# A nanobody against a helical face of a tetratricopeptide repeat protein

Leucine side chains offer a binder oily surface to bury, while backbone carbonyls and charged groups prefer to keep a polar partner. This site, on a tetratricopeptide repeat protein from Alphaproteobacteria, sets these demands side by side, across helices and their adjoining loops. All structures and outcomes here are computed rather than measured, and may be mistaken.

Target sequence: MAGRKKLDLKREHRKSTRQLAVLNRDLAAKMILLASQTGDTSPLIQAVDALQKADELFSTESTPRELVEIRQALAETLHMLGKTQDDVEALEKSIESYRSAITLASLLGDDKMRNDLKKNYAKARDLLAKKSPNVSVLGAA

Starting nanobody: DVQLQESGGGLVQAGGSLRLSCAASGSILDFLIVGWWRQAPGKEREFVARILNDGDIKLADSVKGRFTISIDSAENTLALQMNRLKPEDTAVYYCFAFRGGAYWGQGTQVTVSS

Modelled complex:
Amino acid sequence: MAGRKKLDLKREHRKSTRQLAVLNRDLAAKMILLASQTGDTSPLIQAVDALQKADELFSTESTPRELVEIRQALAETLHMLGKTQDDVEALEKSIESYRSAITLASLLGDDKMRNDLKKNYAKARDLLAKKSPNVSVLGAA
Amino acid sequence: DVQLQESGGGLVQAGGSLRLSCAASGSILDFLIVGWWRQAPGKEREFVARILNDGDIKLADSVKGRFTISIDSAENTLALQMNRLKPEDTAVYYCFAFRGGAYWGQGTQVTVSS
């Protein structure tokens, strides 16, 4: 009784965790779409929050490809938020999320995905350098 | 937390074979990705092979047809069978596993003499 019931509860917890992660991913997609349609960047703040929650929940209950997609979406959303609001902290977080996504794409052995992410990472890094010329954030020199 | 330990490296003549093993402190089947990377002196780490939790296998183009990756669930080990070795396969080989974060072994040296 105890062993079987414990296993059933563990399986239901994992299912609930995944469902919550999917809901947060889908919420972020809606907030990104809303920002795009209205030109208002305030929904991007909600998108970042939802993507961070999805990333935490997916880190143990996802496919690896889903996790790359979340980290890529997080990086892209932070890049846009940093660009539109001159937010250096958002750009720094974008770079961190790109690095994380690149690492995971590398573990997957997906060279196309890794290379595409590196291009976008470079754009975010270049933008940060333009907005903070006195701050050394350009990786190892 | 997760401990990975490689074994089976060494010196081998070109054309020879080696089998690498990676022991994990937890169940190897609980990871989303398990695999092998290698790093030659002065070069960046290079993807070799990985297995996903759904059983999907990928090998780098440079090792396809020569290397085979597998899991021995009874021994709780990840293996890399390396056949028809070439001098360019000389590297430190690292076992890796991913669940929540990436975990790496200490590495095992493989040296292929011409």

Numbering runs sequentially along each chain and follows no antibody scheme. The nanobody begins as the working design, with Leu32 and Ile33 of CDR1 against target Pro64. Its CDR2, CDR3 and framework gather around the target's Leu104, Ser106, Leu107, Leu108 and Gly109. Every edit is made in the binder.

## Trial 1: N53H and F96L

Swapping in N53H and F96L is predicted to leave a weaker binder. In CDR2, Asn53 only grazes target Ser62 and Pro64, whereas histidine rests on Thr63. In CDR3, Leu96 still meets target Leu107, but framework Phe47 loses target Leu108. Poorer coverage of these leucines may be the cost, and neither edit is kept.

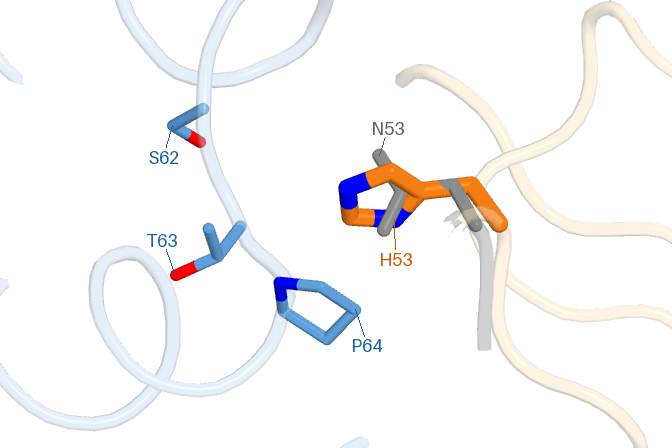
N53H near target Ser62, Thr63 and Pro64, with the old side chain gray, the new one orange and target residues blue. These views use one predicted model apiece and draw its polar contacts as dashes; only those that persist from model to model count as bonds in the text.

## Trial 2: F96Y

With F96Y present, the predicted hold on the target tightens. Tyrosine preserves phenylalanine's packing against target Leu107 and adds a hydrogen bond to that residue's backbone. The hydroxyl is the only chemical difference, so this bond probably explains the gain. Tyr96 joins the working design.

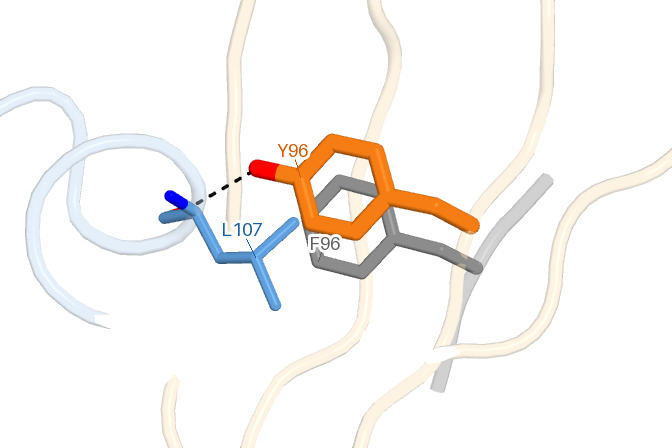
F96Y beside target Leu107.

## Trial 3: L52Y and N53S

L52Y with N53S seems to hurt predicted binding badly. Binder Leu52 lies against target Leu108 in the working design, but the variant has no reliable pose from which to read new contacts. An aromatic ring may be too bulky here, although the serine could contribute. Both edits are dropped.

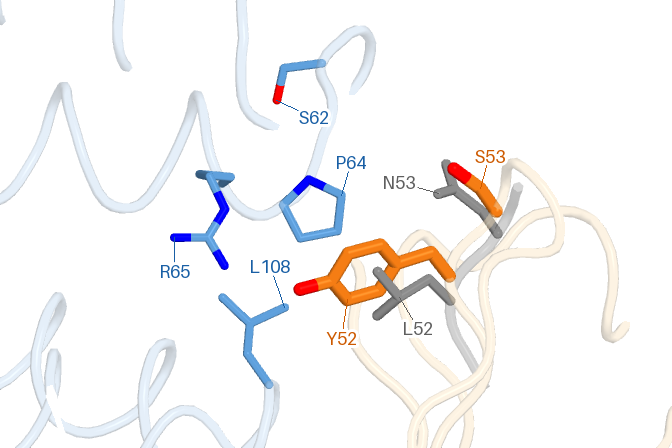
L52Y and N53S with target Ser62, Pro64, Arg65 and Leu108.

## Trial 4: F98L and R99L

Introducing F98L and R99L in CDR3 gives a weaker binder in the model. Phe98 spans target Leu67, Leu104 and Leu107, while leucine falls short of Leu67. Position 99 also gives up its contact with target Thr60. A new contact between binder Leu52 and target Pro64 apparently cannot compensate, and the working design stands.

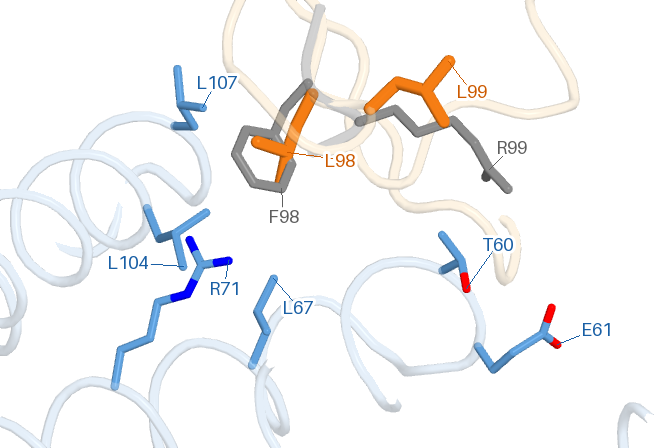
F98L and R99L among target Thr60, Glu61, Leu67, Arg71, Leu104 and Leu107.

## Trial 5: L32V and G100P

With L32V and G100P, the hold is expected to loosen. Leu32 now only skims the target around Pro64, and Gly100 barely reaches target Ser59. Valine and proline pack against those respective residues, but binder Arg99 loses target Thr60. Proline may constrain CDR3 unfavorably, though the contacts do not settle the cause. Neither edit stays.

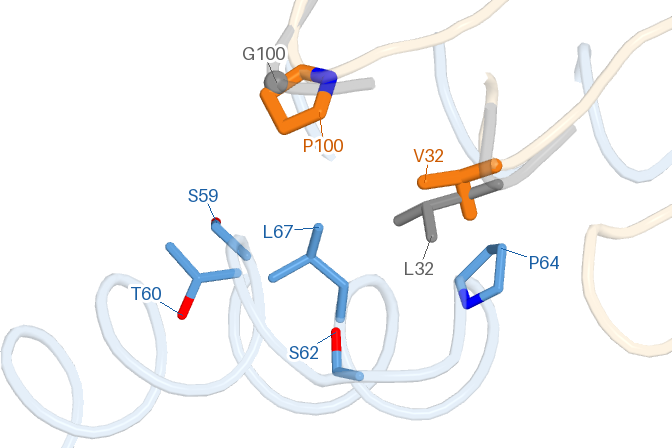
L32V and G100P near target Ser59, Thr60, Ser62, Pro64 and Leu67.

## Trial 6: L32T and I33W

L32T with I33W appears very damaging to modelled binding, and no dependable pose emerges. Binder Ile33 ordinarily nestles among target Pro64, Leu107 and Leu108, where tryptophan's large indole may not fit. Threonine's share of the loss is unknown, and both are discarded.

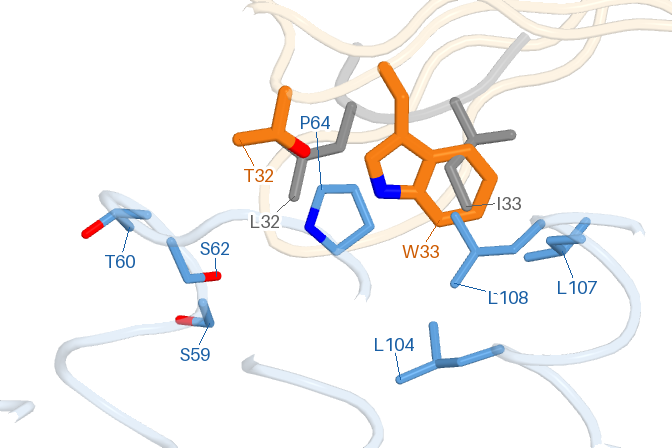
I33W and L32T with target Ser59, Thr60, Ser62, Pro64, Leu104, Leu107 and Leu108.

## Trial 7: L32N

Swapping in L32N should leave about as good a binder, by prediction. Asparagine replaces leucine's glancing contacts with packing on target Pro64 and a hydrogen bond to the Ser62 backbone. That bond may merely repay the cost of stripping water from the amide. The working design keeps Leu32.

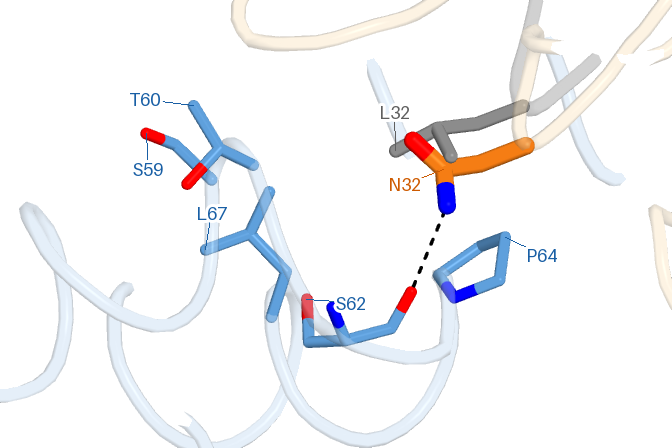
L32N beside target Ser59, Thr60, Ser62, Pro64 and Leu67.

## Trial 8: L52F and G101R

With L52F and G101R, the computed hold loosens sharply, leaving no trustworthy pose. Gly101 in CDR3 has no steady target contact to lose, although its flexibility could matter. Phenylalanine again puts a ring where binder Leu52 meets target Leu108, which suggests crowding. Both edits are set aside.

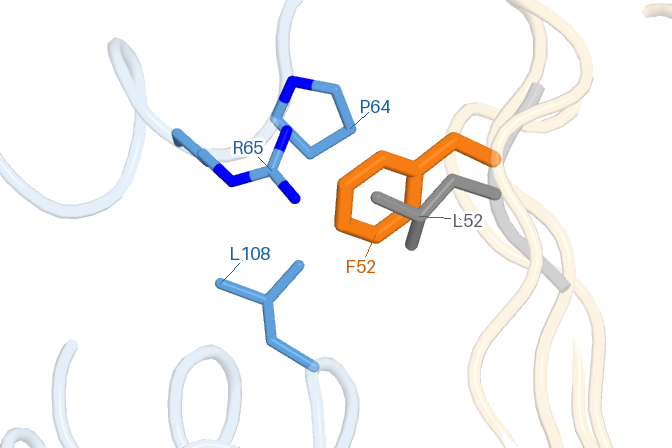
L52F near target Pro64, Arg65 and Leu108.

## Trial 9: L52Y and Y96F

L52Y with Y96F seems to harm predicted binding severely, again without a credible pose. Phe96 lacks the hydroxyl that bonds to the backbone of target Leu107, but the starting design docks without it. Suspicion therefore falls mainly on Tyr52, though it is never tested alone. The working design is unchanged.

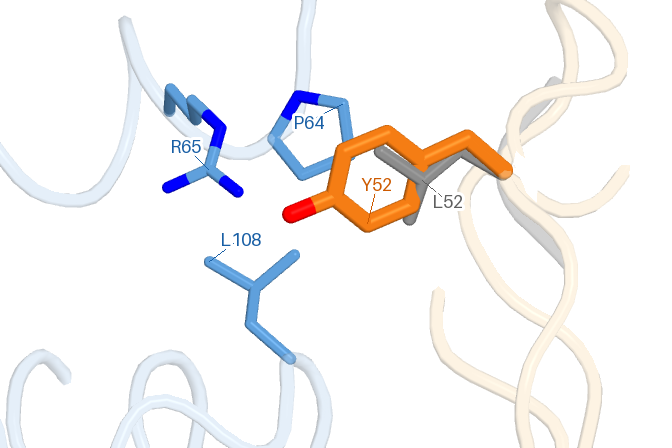
L52Y, laid onto the earlier design's pose, with target Pro64, Arg65 and Leu108.

## Trial 10: F98Y and G100R

Introducing F98Y and G100R yields a stronger predicted binder. Tyr98 remains against target Leu104 and Leu107 and gains a hydrogen bond to Arg71, whose guanidinium is a natural donor to a hydroxyl. Arg100 only brushes target Ser59 and Thr60, and binder Arg99 loses Thr60. Tyrosine is the likelier contributor, but the edits are not separated, and both are carried forward.

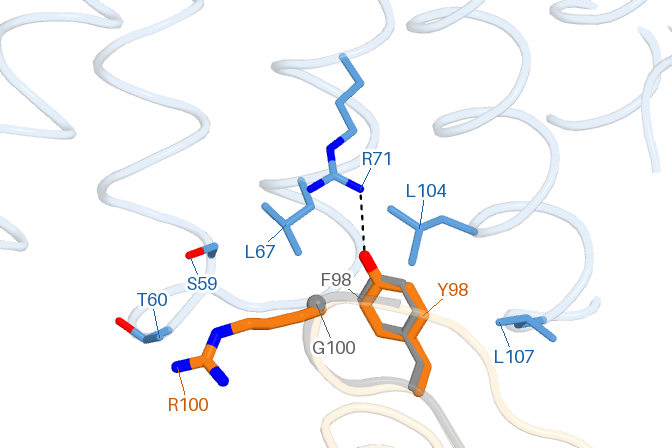
F98Y and G100R among target Ser59, Thr60, Leu67, Arg71, Leu104 and Leu107.

## Trial 11: Y96A and Y98S

With Y96A and Y98S, the modelled hold slackens. The small side chains scarcely reach the target leucines, and the hydrogen bonds to Leu107 and Arg71 disappear. Binder Arg100 gains a salt bridge to target Asp55 and packs against Glu56 and Ser59, which seems a poor exchange for the rings. Both tyrosines stay.

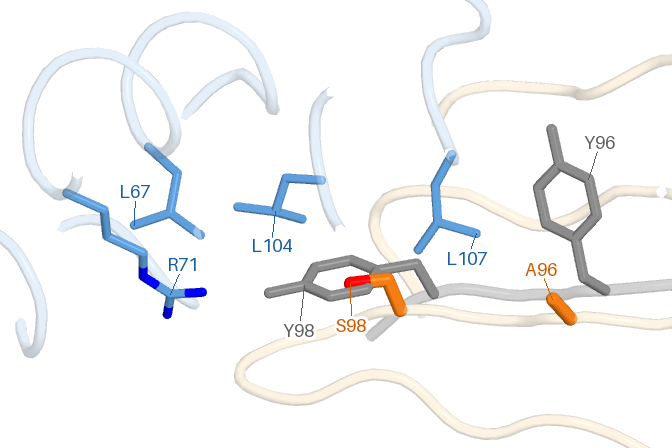
Y98S and Y96A facing target Leu67, Arg71, Leu104 and Leu107.

## Trial 12: K58R and Y96W

K58R with Y96W appears to hurt computed binding greatly, and the variant finds no convincing pose. Binder Lys58, in CDR2, ordinarily packs against target Gly109 and hydrogen-bonds to its backbone, much as Tyr96 does at Leu107. Either larger replacement could disturb such a fit, and neither is retained.

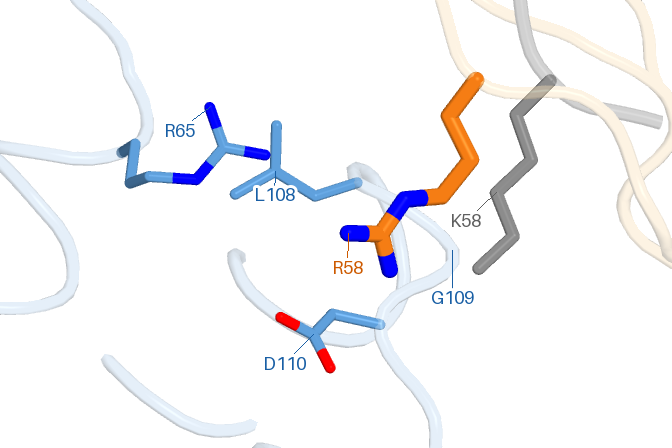
K58R near target Arg65, Leu108, Gly109 and Asp110.

## Trial 13: L52T and A102V

Swapping in L52T and A102V is predicted to strengthen binding. The smaller Thr52 meets target Pro64 instead of Leu108, while Val102 in CDR3 packs against target Leu107, which alanine only grazes. Binder Phe47 regains target Leu108, Asn53 hydrogen-bonds to the target's Ser62 backbone, and Asp54 reaches target Thr63. CDR2 may be settling closer, but credit belongs to the pair, and both enter the working design.

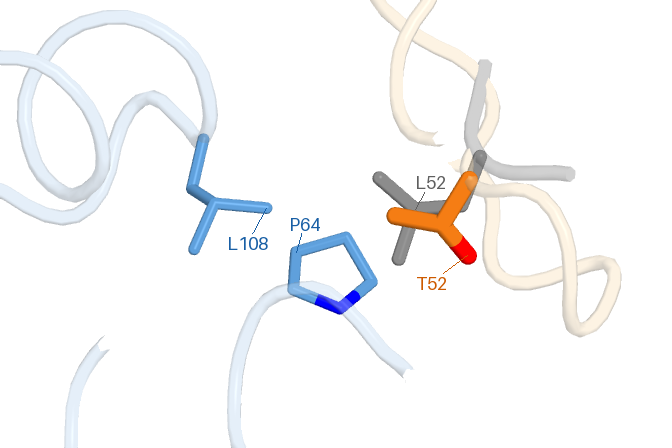
L52T with target Pro64 and Leu108.

## Trial 14: Y96F and Y98F

With Y96F and Y98F, the hold is expected to weaken. The rings still cover target Leu67, Leu104 and Leu107, but the hydrogen bonds to the Leu107 backbone and Arg71 are gone. Binder Ile33 also slips off target Leu107. The hydroxyls seem to add something beyond aromatic packing, and the working design retains them.

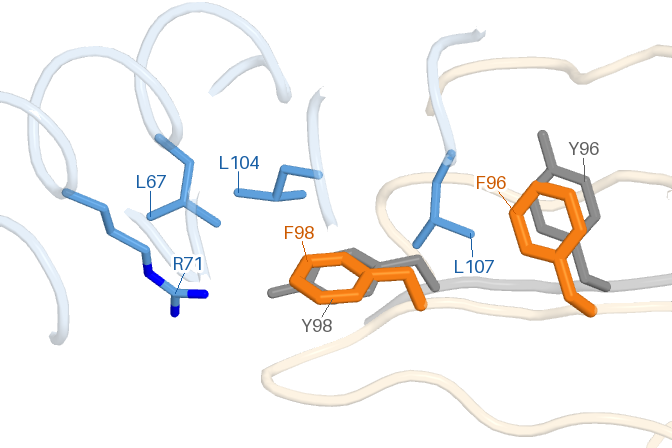
Y98F and Y96F against target Leu67, Arg71, Leu104 and Leu107.

## Trial 15: R50M and N53Y

R50M with N53Y seems to hurt predicted binding heavily. In CDR2, methionine removes Arg50's like-charge encounter with target Arg65 and still packs against Leu108, but forfeits the hydrogen bond to its backbone. Tyr53 keeps the bond to target Ser62 and adds packing there and on Pro64. The lost bond may matter, though the contacts do not fully explain so large a decline. Both edits are rejected.

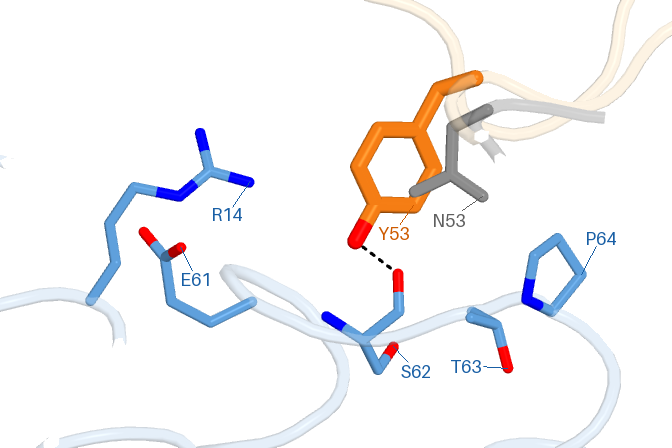
N53Y near target Arg14, Glu61, Ser62, Thr63 and Pro64.

## Trial 16: Y98M

Introducing Y98M leaves a weaker binder in the model. Methionine reaches target Leu104 and Leu107 but loses tyrosine's contact with Leu67 and its hydrogen bond to Arg71. A hydrophobic chain alone appears insufficient, so Tyr98 remains.

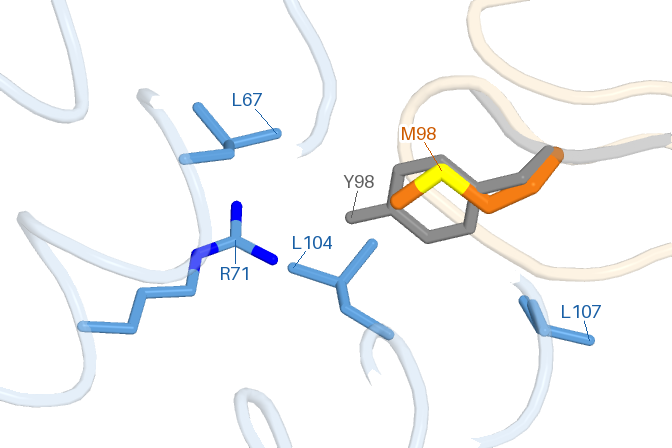
Y98M with target Leu67, Arg71, Leu104 and Leu107.

## What this target wants from a binder

The best design comes from trial 13 and carries L52T, F96Y, F98Y, G100R and A102V. It is predicted to bind far better than the start, with a confidently modelled interface.

Final nanobody: DVQLQESGGGLVQAGGSLRLSCAASGSILDFLIVGWWRQAPGKEREFVARITNDGDIKLADSVKGRFTISIDSAENTLALQMNRLKPEDTAVYYCYAYRRGVYWGQGTQVTVSS

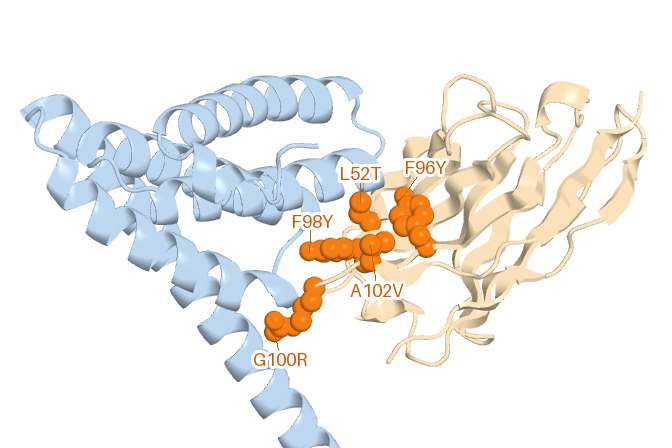
The final complex, with the target pale blue, the binder pale orange and side chains that differ from the start as orange spheres.

The predictions favor covering the target's leucines while satisfying the polar groups beside them. Tyrosine does both at binder position 96, bonding to the backbone of target Leu107, and at 98, bonding to target Arg71. Binder Ile33, Val102 and Trp104 complete the hydrophobic enclosure of Leu107, while framework Trp37 and Phe47 cover target Ser106, Leu108 and Gly109.

In CDR2, the models favor compact Thr52 against target Pro64, with Asn53 bonding to the target's Ser62 backbone. Binder Arg50 and Lys58 appear worth keeping at target Leu108 and Gly109, despite Arg50's positively charged neighbor. At the rim, binder Arg100 ends up hydrogen-bonded to target Ser59, and position 32 accepts leucine or asparagine.

The predictions argue against removing the rings or hydroxyls at binder positions 96 and 98. They also discourage aromatics at 52 and tryptophan at 33 or 96, although each of these bulky substitutions is tested only alongside another edit.